# Substitutions in a minibinder against a tail fiber assembly protein

The target was a tail fiber assembly protein from Enterobacterales, or possibly one domain of it. Its binding site combined a strand with exposed backbone groups and nearby helices and loops, many bearing hydrophobic side chains.

Target sequence: MKVFYSAIDNSFYPNELHDQYVAAGNWPDDAVEVSNKLFQEFITAPAGKERKAGADGMPRWVDVQPPSKIELIAQAEYKKTELMSQANSEIAPLQDAVDLNMAKADEVTALQSWKKYRVLLNRVDIDAAPEIDWPVAPE

Starting 64-residue minibinder: SDYDRLKALTDRLKRNGPSDSLYRQIAEVIKRSFKPIDTWIYDFGYDIDQFYELMKEVDKILRE

The predicted pose of the binder on its target:
């Protein structure tokens, strides 16, 4: 098995597709063949480590760095979007039951709780990450 | 996107088993949008053996 490493891309490439990647202009110019032992060692990161290209053009392990402010905002945006989607999915059938005068008392209470949660969630300022007080979803 | 297309095709391949039609569709996407081994292992959920079996089939098609 022939495997290549690109320090610029910090990625491994298979030989089987070499000609196709070259023809498409997608083979990295700095790719060098590496042993299968090195590939198997560095394809899977140990806990708390991430791969980086070393100065010698070979992979090395470094400690995972804490996320930047930009990354923290992106994580908060993703979380807000997922929680909004959940709230909408919980509200929709409860709202239908109320609209049709078919709601049980516990469904009316649940609807109010989910709507309050959605109001608070919509107000979350993701730019304040990581200092965000996330509302607690109803049980 | 070509990433999303590859993910969908490989999920179908893993679910349904070997398929010349799926290999040919994967090969068409690879011709314009290659991904390193890292993507196949971490994002598409291949182990190394599964990845090399796939690459052998795709390479065969691309060399026709």
């Amino acid at each position: 098995m022939k495997v290549f490493y690109s320090a610029i891309d910090n990625s491994f490439y298979p030989n089987e597709l070499h000609d196709q990647y070259v023809a498409a202009g997608n083979w990295p110019d700095d790719a060098v063949e590496v042993s299968n032992k090195l590939f198997q060692e560095f394809i899977t990161a140990p806990a708390g480590k991430e791969r980086k290209a070393g100065a010698d053009g070979m992979p090395r392990w470094v400690d995972v760095q804490p996320p930047s402010k930009i990354e923290l905002i992106a994580q908060a945006e993703y979380k807000k979007t997922e929680l909004m989607s959940q709230a909408n999915s919980e509200i929709a059938p409860l709202q239908d039951a109320v609209d049709l005068n078919m709601a049980k008392a516990d469904e009316v209470t649940a609807l109010q709780s989910w709507k309050k949660y959605r109001v608070l969630l919509n107000r979350v300022d993701i730019d304040a990450a990581p200092e965000i007080d996330w509302p607690v979803a109803p049980e | 996107s070509d990433y999303d297309r590859l993910k969908a095709l490989t999920d179908r391949l893993k679910r349904n088993g070997p398929s010349d039609s799926l290999y040919r569709q994967i090969a068409e996407v690879i011709k314009r949008s290659f991904k390193p081994i890292d993507t196949w292992i971490y994002d598409f959920g291949y182990d190394i053996d599964q990845f090399y079996e796939l690459m052998k089939e795709v390479d065969k098609i691309l060399r026709e």

In the starting model, a binder loop and helix 3 met the target strand from Ser11 to Pro14, while helix 4 reached target residues including Met1, Glu16, Leu17 and Phe39. All structures and changes in binding were computed, and none was checked by experiment. Each candidate added one substitution to the current lead, meaning the best design so far, which at first was the starting sequence.

## P36W

Binder Pro36, in the loop before helix 3, rested against target Ser11 and Tyr13. Tryptophan here was predicted to diminish binding sharply, and no reliable bound arrangement emerged. The large ring probably did not fit, and the loop may also have missed proline's rigidity.

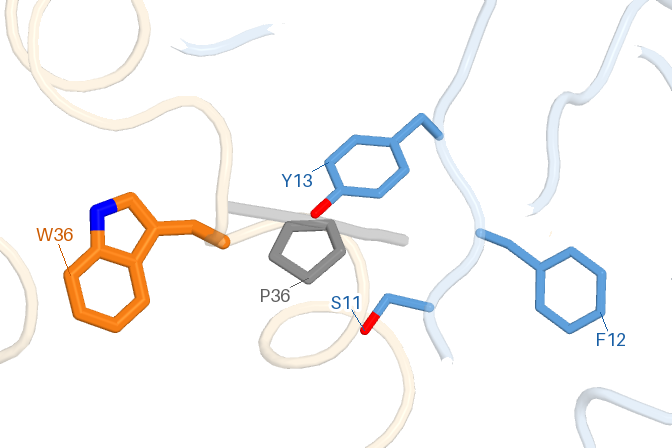
P36W overlaid on the lead's pose near target Ser11 and Tyr13, with the old side chain gray, the new one orange and target residues blue. Only one of the repeated predictions is pictured each time, with dashes for its possible hydrogen bonds; only those that persist from model to model count as bonds in the text.

## V58F

Val58, on binder helix 4, only grazed target Leu17. With phenylalanine, predicted binding was essentially unchanged. The ring settled against Leu17, and binder Tyr52 and Met55 reached target Phe39 and Pro14, respectively. These extra contacts brought no clear benefit, so valine stayed.

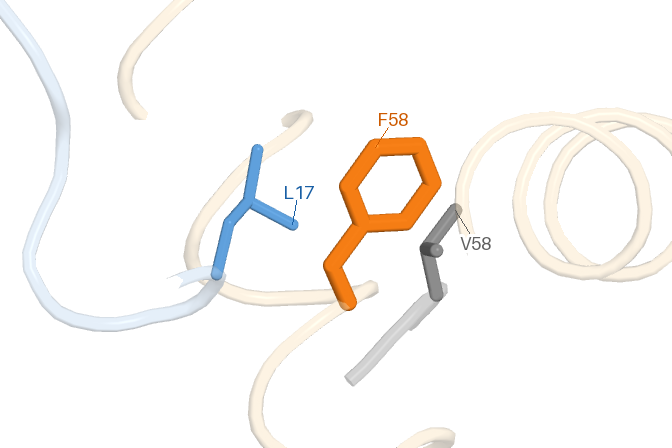
V58F beside target Leu17.

## R63L

Arg63, near the end of binder helix 4, had no consistent partner on the target. Leucine was predicted to leave binding about the same and was not kept. It found no partner either, suggesting that this position lay outside the working interface.

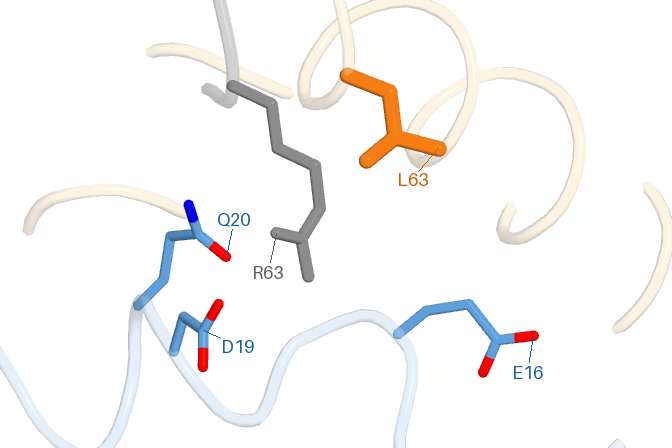
R63L with target Glu16, Asp19 and Gln20.

## I37Y

Ile37, on binder helix 3, nestled among target Val3, Phe12, Tyr13, Pro14 and Phe39, and its backbone hydrogen-bonded to that of Phe12. The tyrosine substitution was predicted to diminish binding greatly.

Tyrosine kept those interactions, but binder Phe34 lost target Asn26 and binder Asp59 lost target Glu16. Fitting a larger, hydroxyl-bearing ring into this hydrophobic patch may have strained the surrounding interface.

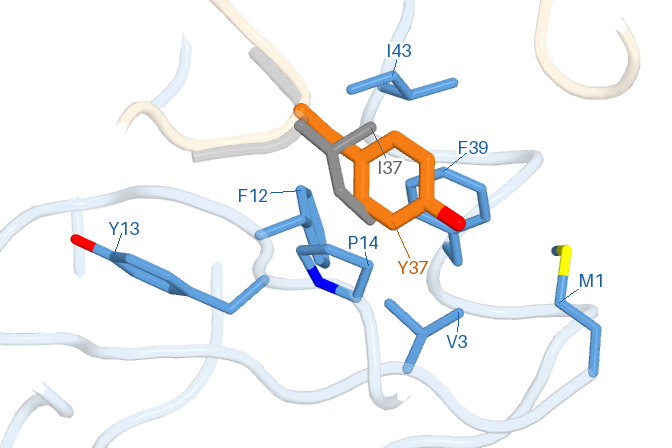
I37Y among target Val3, Phe12, Tyr13, Pro14 and Phe39.

## Y52V

Tyr52, on binder helix 4, lay against target Met1 and Glu16. Shrinking it to valine made little difference to predicted binding, and the current lead stood. Valine touched only Met1, and hydrogen bonds from binder Lys35 to target Tyr21 and from binder Tyr42 to target Ala45 disappeared. Tyrosine apparently offered little net advantage over a small hydrophobic residue.

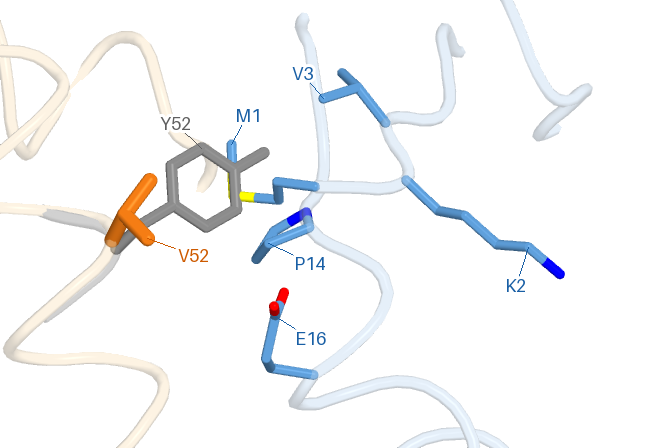
Y52V near target Met1, Pro14 and Glu16.

## I37K

This candidate put lysine in place of binder Ile37, within the cluster around target Phe12, Pro14 and Phe39. A steep fall in binding was predicted, and the complex could not be modelled with confidence. Burying a charge among nonpolar side chains was the likely cost.

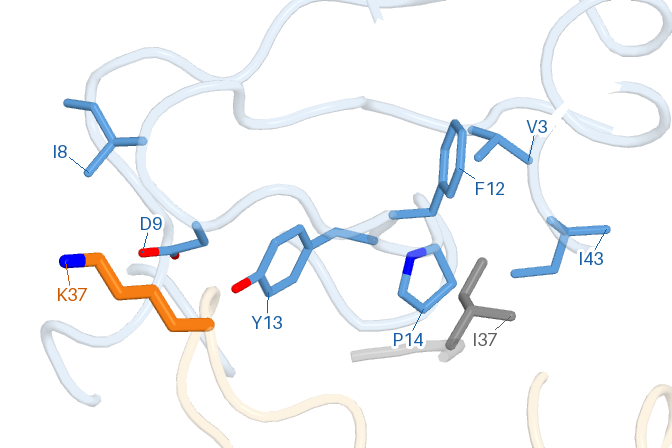
I37K superimposed on the lead's pose beside target Val3, Phe12, Tyr13 and Pro14.

## I48V

Ile48, on binder helix 4, contacted target Phe39 and Gln40. Binding was predicted to hold steady with valine, which was not adopted. The shorter side chain kept Phe39 but gave up Gln40, while binder Phe34 picked up target Trp27. The Gln40 contact therefore seemed dispensable.

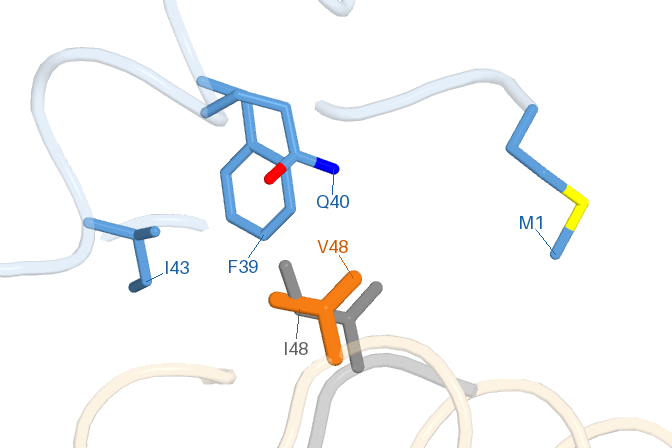
I48V beside target Phe39 and Gln40.

## P36N

Asparagine replaced binder Pro36, the loop residue lying on target Ser11 and Tyr13. It was predicted to diminish binding. Asparagine kept both contacts and even hydrogen-bonded to Ser11, while binder Tyr52 gained target Phe39, so the contacts did not explain the decline. Proline's restraint of the backbone may have been worth more than an added hydrogen bond.

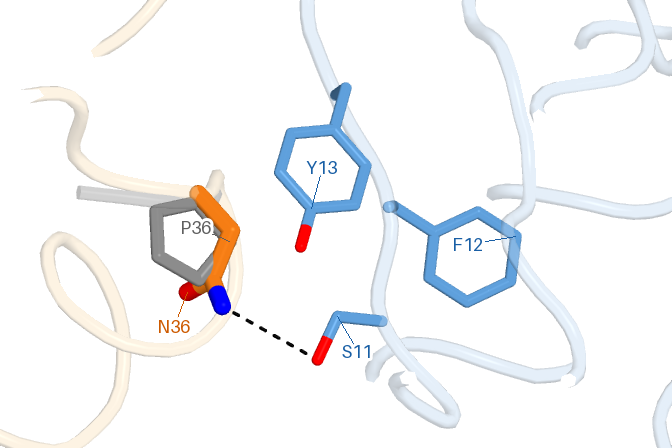
P36N with target Ser11, Phe12 and Tyr13.

## D38Y

Asp38, on binder helix 3, touched target Ser11, hydrogen-bonded to the Phe12 backbone and formed a salt bridge with target Arg51. Tyrosine was predicted to diminish binding severely, and the binder had no dependable placement. A bulky neutral ring presumably could not replace the compact carboxylate.

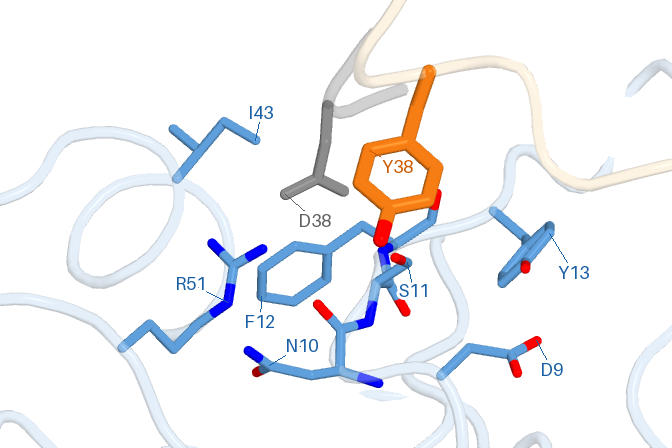
D38Y overlaid on the lead's pose near target Ser11, Phe12 and Arg51.

## D38I

Binder Asp38, the partner of target Ser11, Phe12 and Arg51, next became isoleucine. Predicted binding dropped steeply, with no trustworthy model of the complex. An isoleucine side chain can form neither a hydrogen bond nor a salt bridge, which probably left the target's polar groups unsatisfied.

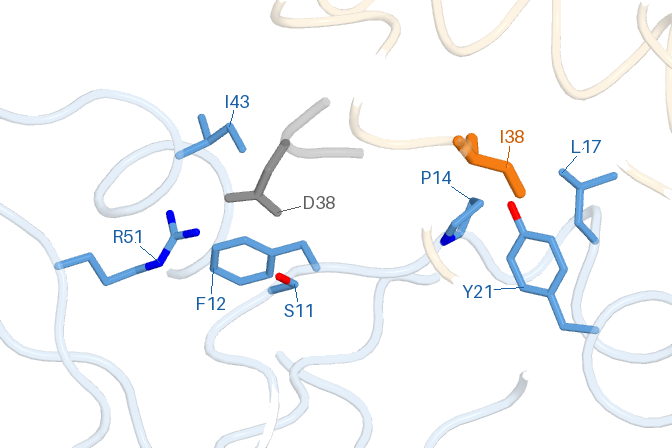
D38I placed on the lead's pose with target Ser11, Phe12 and Arg51.

## D38L

Leucine was then tried at binder Asp38, facing the same target strand and Arg51. It too was predicted to diminish binding greatly, and the bound arrangement was uncertain. Because leucine resembles aspartate in shape, the result suggested that the missing chemistry mattered more than fit alone.

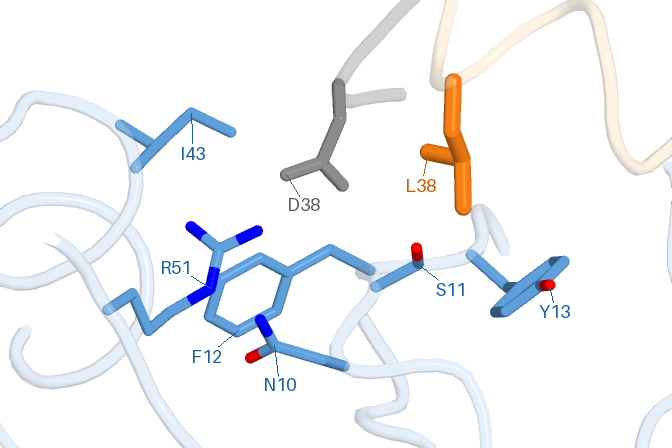
D38L superimposed on the lead's pose by target Ser11, Phe12 and Arg51.

## F51Y

Phe51, on binder helix 4, leaned on target Pro14. Tyrosine was predicted neither to boost nor to diminish binding appreciably, so phenylalanine remained.

The ring still met Pro14, which probably explained the tolerance. Elsewhere, the backbone hydrogen bond to target Tyr21 passed from binder Lys35 to Ile30, binder Phe34 gained target Trp27, and binder Met55 lost target Leu17.

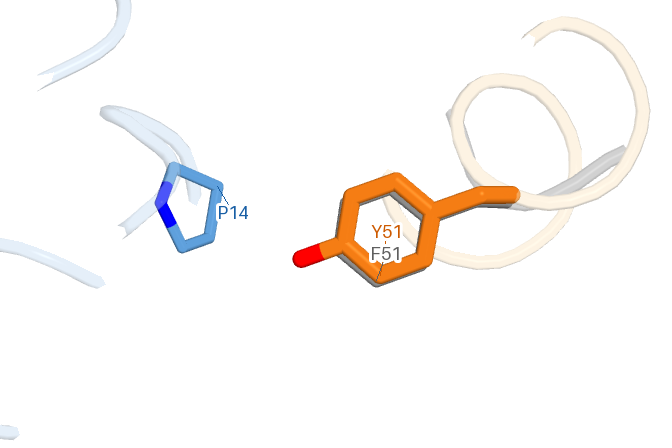
F51Y beside target Pro14.

## Y42E

Tyr42, on binder helix 3, lay against target Ile43 and hydrogen-bonded to the backbone of Ile43, Thr44 and Ala45. Glutamate left predicted binding roughly level and was not carried forward. It merely brushed Ile43, so the contacts did not account for this tolerance. Those hydrogen bonds may have added little over bonds to water.

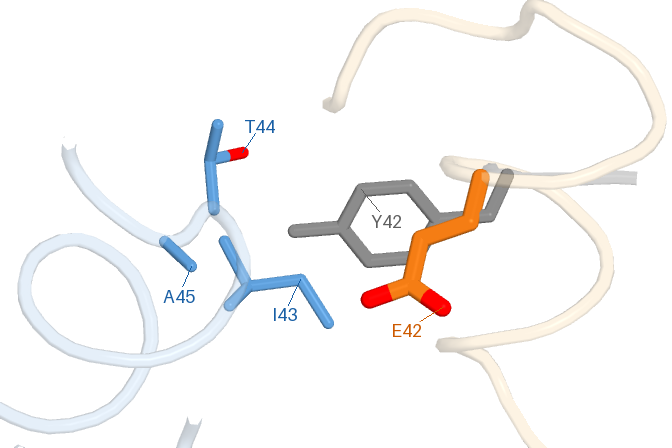
Y42E alongside target Ile43, Thr44 and Ala45.

## Y52F

This substitution removed the hydroxyl from binder Tyr52, which touched target Met1 and Glu16. It was predicted to boost binding, and the candidate became the current lead.

Phe52 retained both partners and also reached target Val3, Pro14 and Phe39, while binder Ile48 gained target Met1. Without a polar tip, the ring could probably settle further into this hydrophobic patch, which valine had been too short to span.

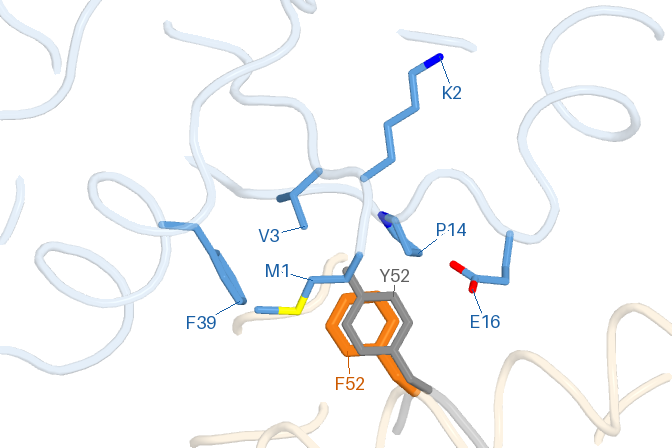
Y52F among target Met1, Val3, Pro14, Glu16 and Phe39.

## D38F

In the lead now carrying Y52F, phenylalanine replaced binder Asp38 opposite target Ser11, Phe12 and Arg51. The prediction was for greatly diminished binding.

The ring instead met target Phe12, Tyr13, Pro14 and Phe39, and the binder shifted. Its Ile30, Phe34 and Ile37 lost target Leu17, Tyr13 and Val3, respectively. New hydrophobic contacts apparently could not make up for the polar anchor.

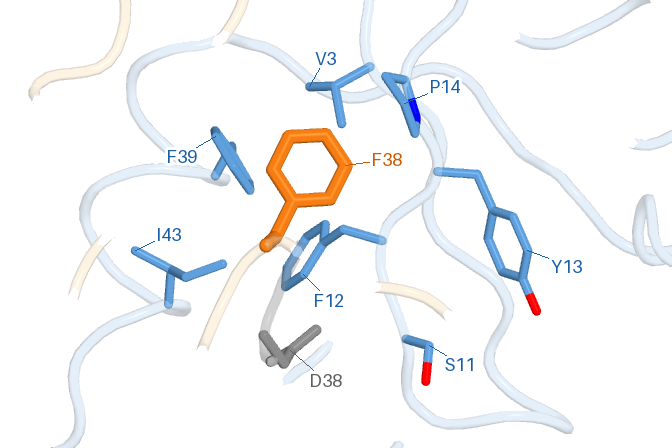
D38F with target Phe12, Tyr13, Pro14 and Phe39.

## P36F

Binder Pro36, still resting on target Ser11 and Tyr13, was changed to phenylalanine. Binding was predicted to fall far below that of the current lead, and no convincing complex resulted. As with tryptophan, added bulk probably compounded the loss of loop rigidity.

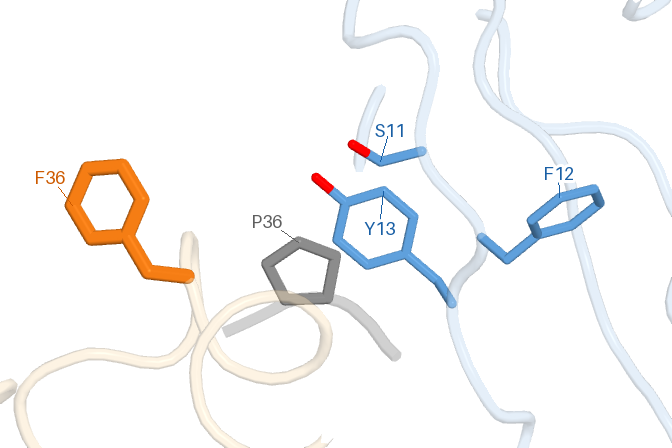
P36F overlaid on the lead's pose near target Ser11, Phe12 and Tyr13.

## F51M

Methionine took the place of binder Phe51, the ring against target Pro14. This was predicted to diminish binding.

Met51 made no lasting target contact. Binder Val58 gained target Leu17, but binder Ile41 lost target Ile43 and binder Tyr42 lost its hydrogen bond to target Ala45. Given that tyrosine was tolerated, Pro14 seemed to favor a flat aromatic partner over a flexible chain.

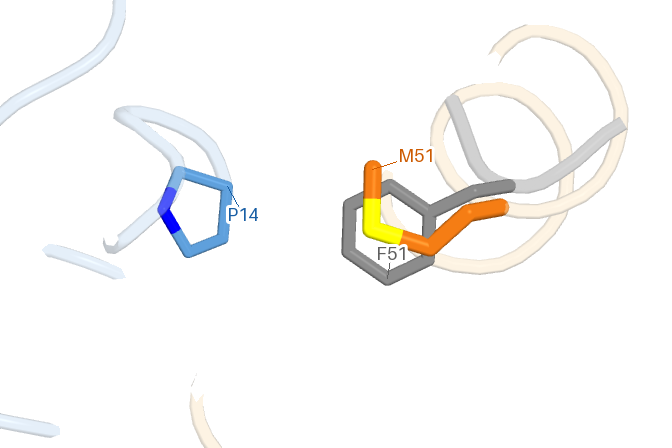
F51M near target Pro14.

## Y42L

In the current lead, binder Tyr42 touched target Ile43 and hydrogen-bonded to the backbone of Ile43 and Ala45. Changing it to leucine diminished predicted binding.

Leucine only skimmed Ile43 and Thr44, and binder Ile30, Phe34 and Met55 lost target Leu17, Tyr13 and Glu16, respectively. Glutamate had given up the hydrogen bonds without penalty, albeit in the earlier lead, so this position may simply have preferred a polar group.

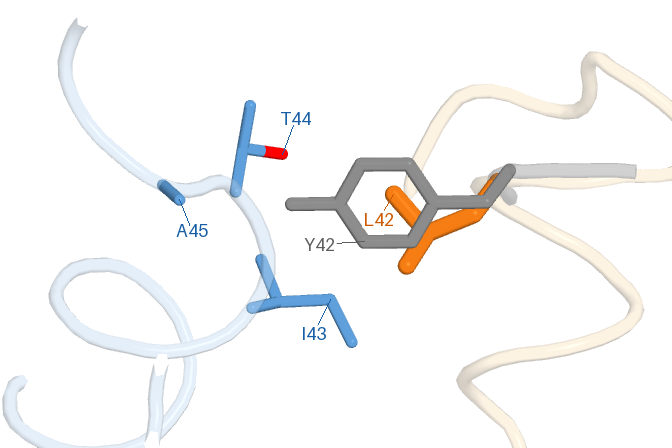
Y42L alongside target Ile43, Thr44 and Ala45.

## K35P

Lys35, in the binder loop, made only glancing contact with target Tyr21 in the current lead. Proline was predicted to boost binding and was kept alongside Y52F.

The Pro35 backbone hydrogen-bonded to Tyr21, and binder Phe34 gained contact with target Gln20 and a backbone hydrogen bond to target Asn26. Binder Ile30, Phe34 and Ile37 lost target Leu17, Tyr13 and Val3, respectively. Consecutive prolines may have held the loop in a shape suited to the target, outweighing those losses.

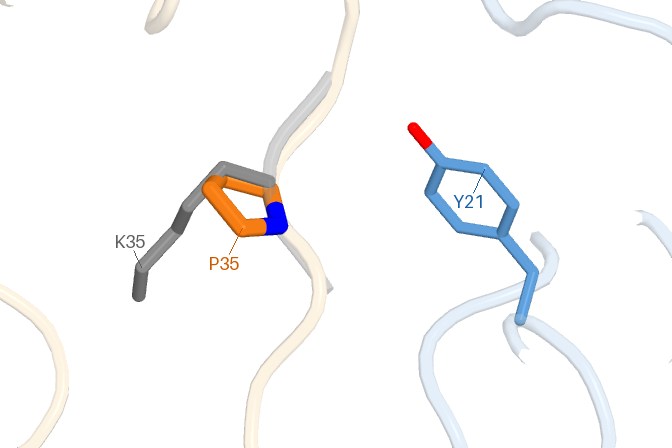
K35P beside target Tyr21.

## What the predictions favored

The best design overall combined K35P and Y52F. Together they were predicted to boost binding greatly over the start, and the interface was modelled with confidence.

Final sequence: SDYDRLKALTDRLKRNGPSDSLYRQIAEVIKRSFPPIDTWIYDFGYDIDQFFELMKEVDKILRE

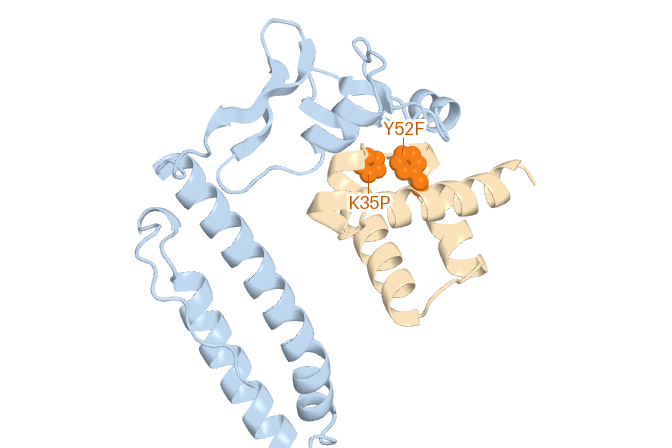
The whole final complex, with the target pale blue, the binder pale orange and the K35P and Y52F side chains as orange spheres.

The predictions favored an interface centered on binder positions 36 to 38: a rigid proline against target Ser11 and Tyr13, an aliphatic isoleucine against Phe12, Pro14 and Phe39, and an aspartate engaging the Phe12 backbone and Arg51. Around this core, they favored proline at binder position 35, an aromatic ring at 51 over target Pro14, and phenylalanine at 52, reaching target Met1, Pro14 and Phe39. Binder position 42 accepted tyrosine or glutamate, and the substitutions tried at 48, 58 and 63 mattered little.

The choices to avoid, by these predictions, were leucine at 42, methionine at 51 and asparagine at 36, and above all large rings at 36, tyrosine or lysine at 37, and hydrophobic or aromatic replacements for Asp38.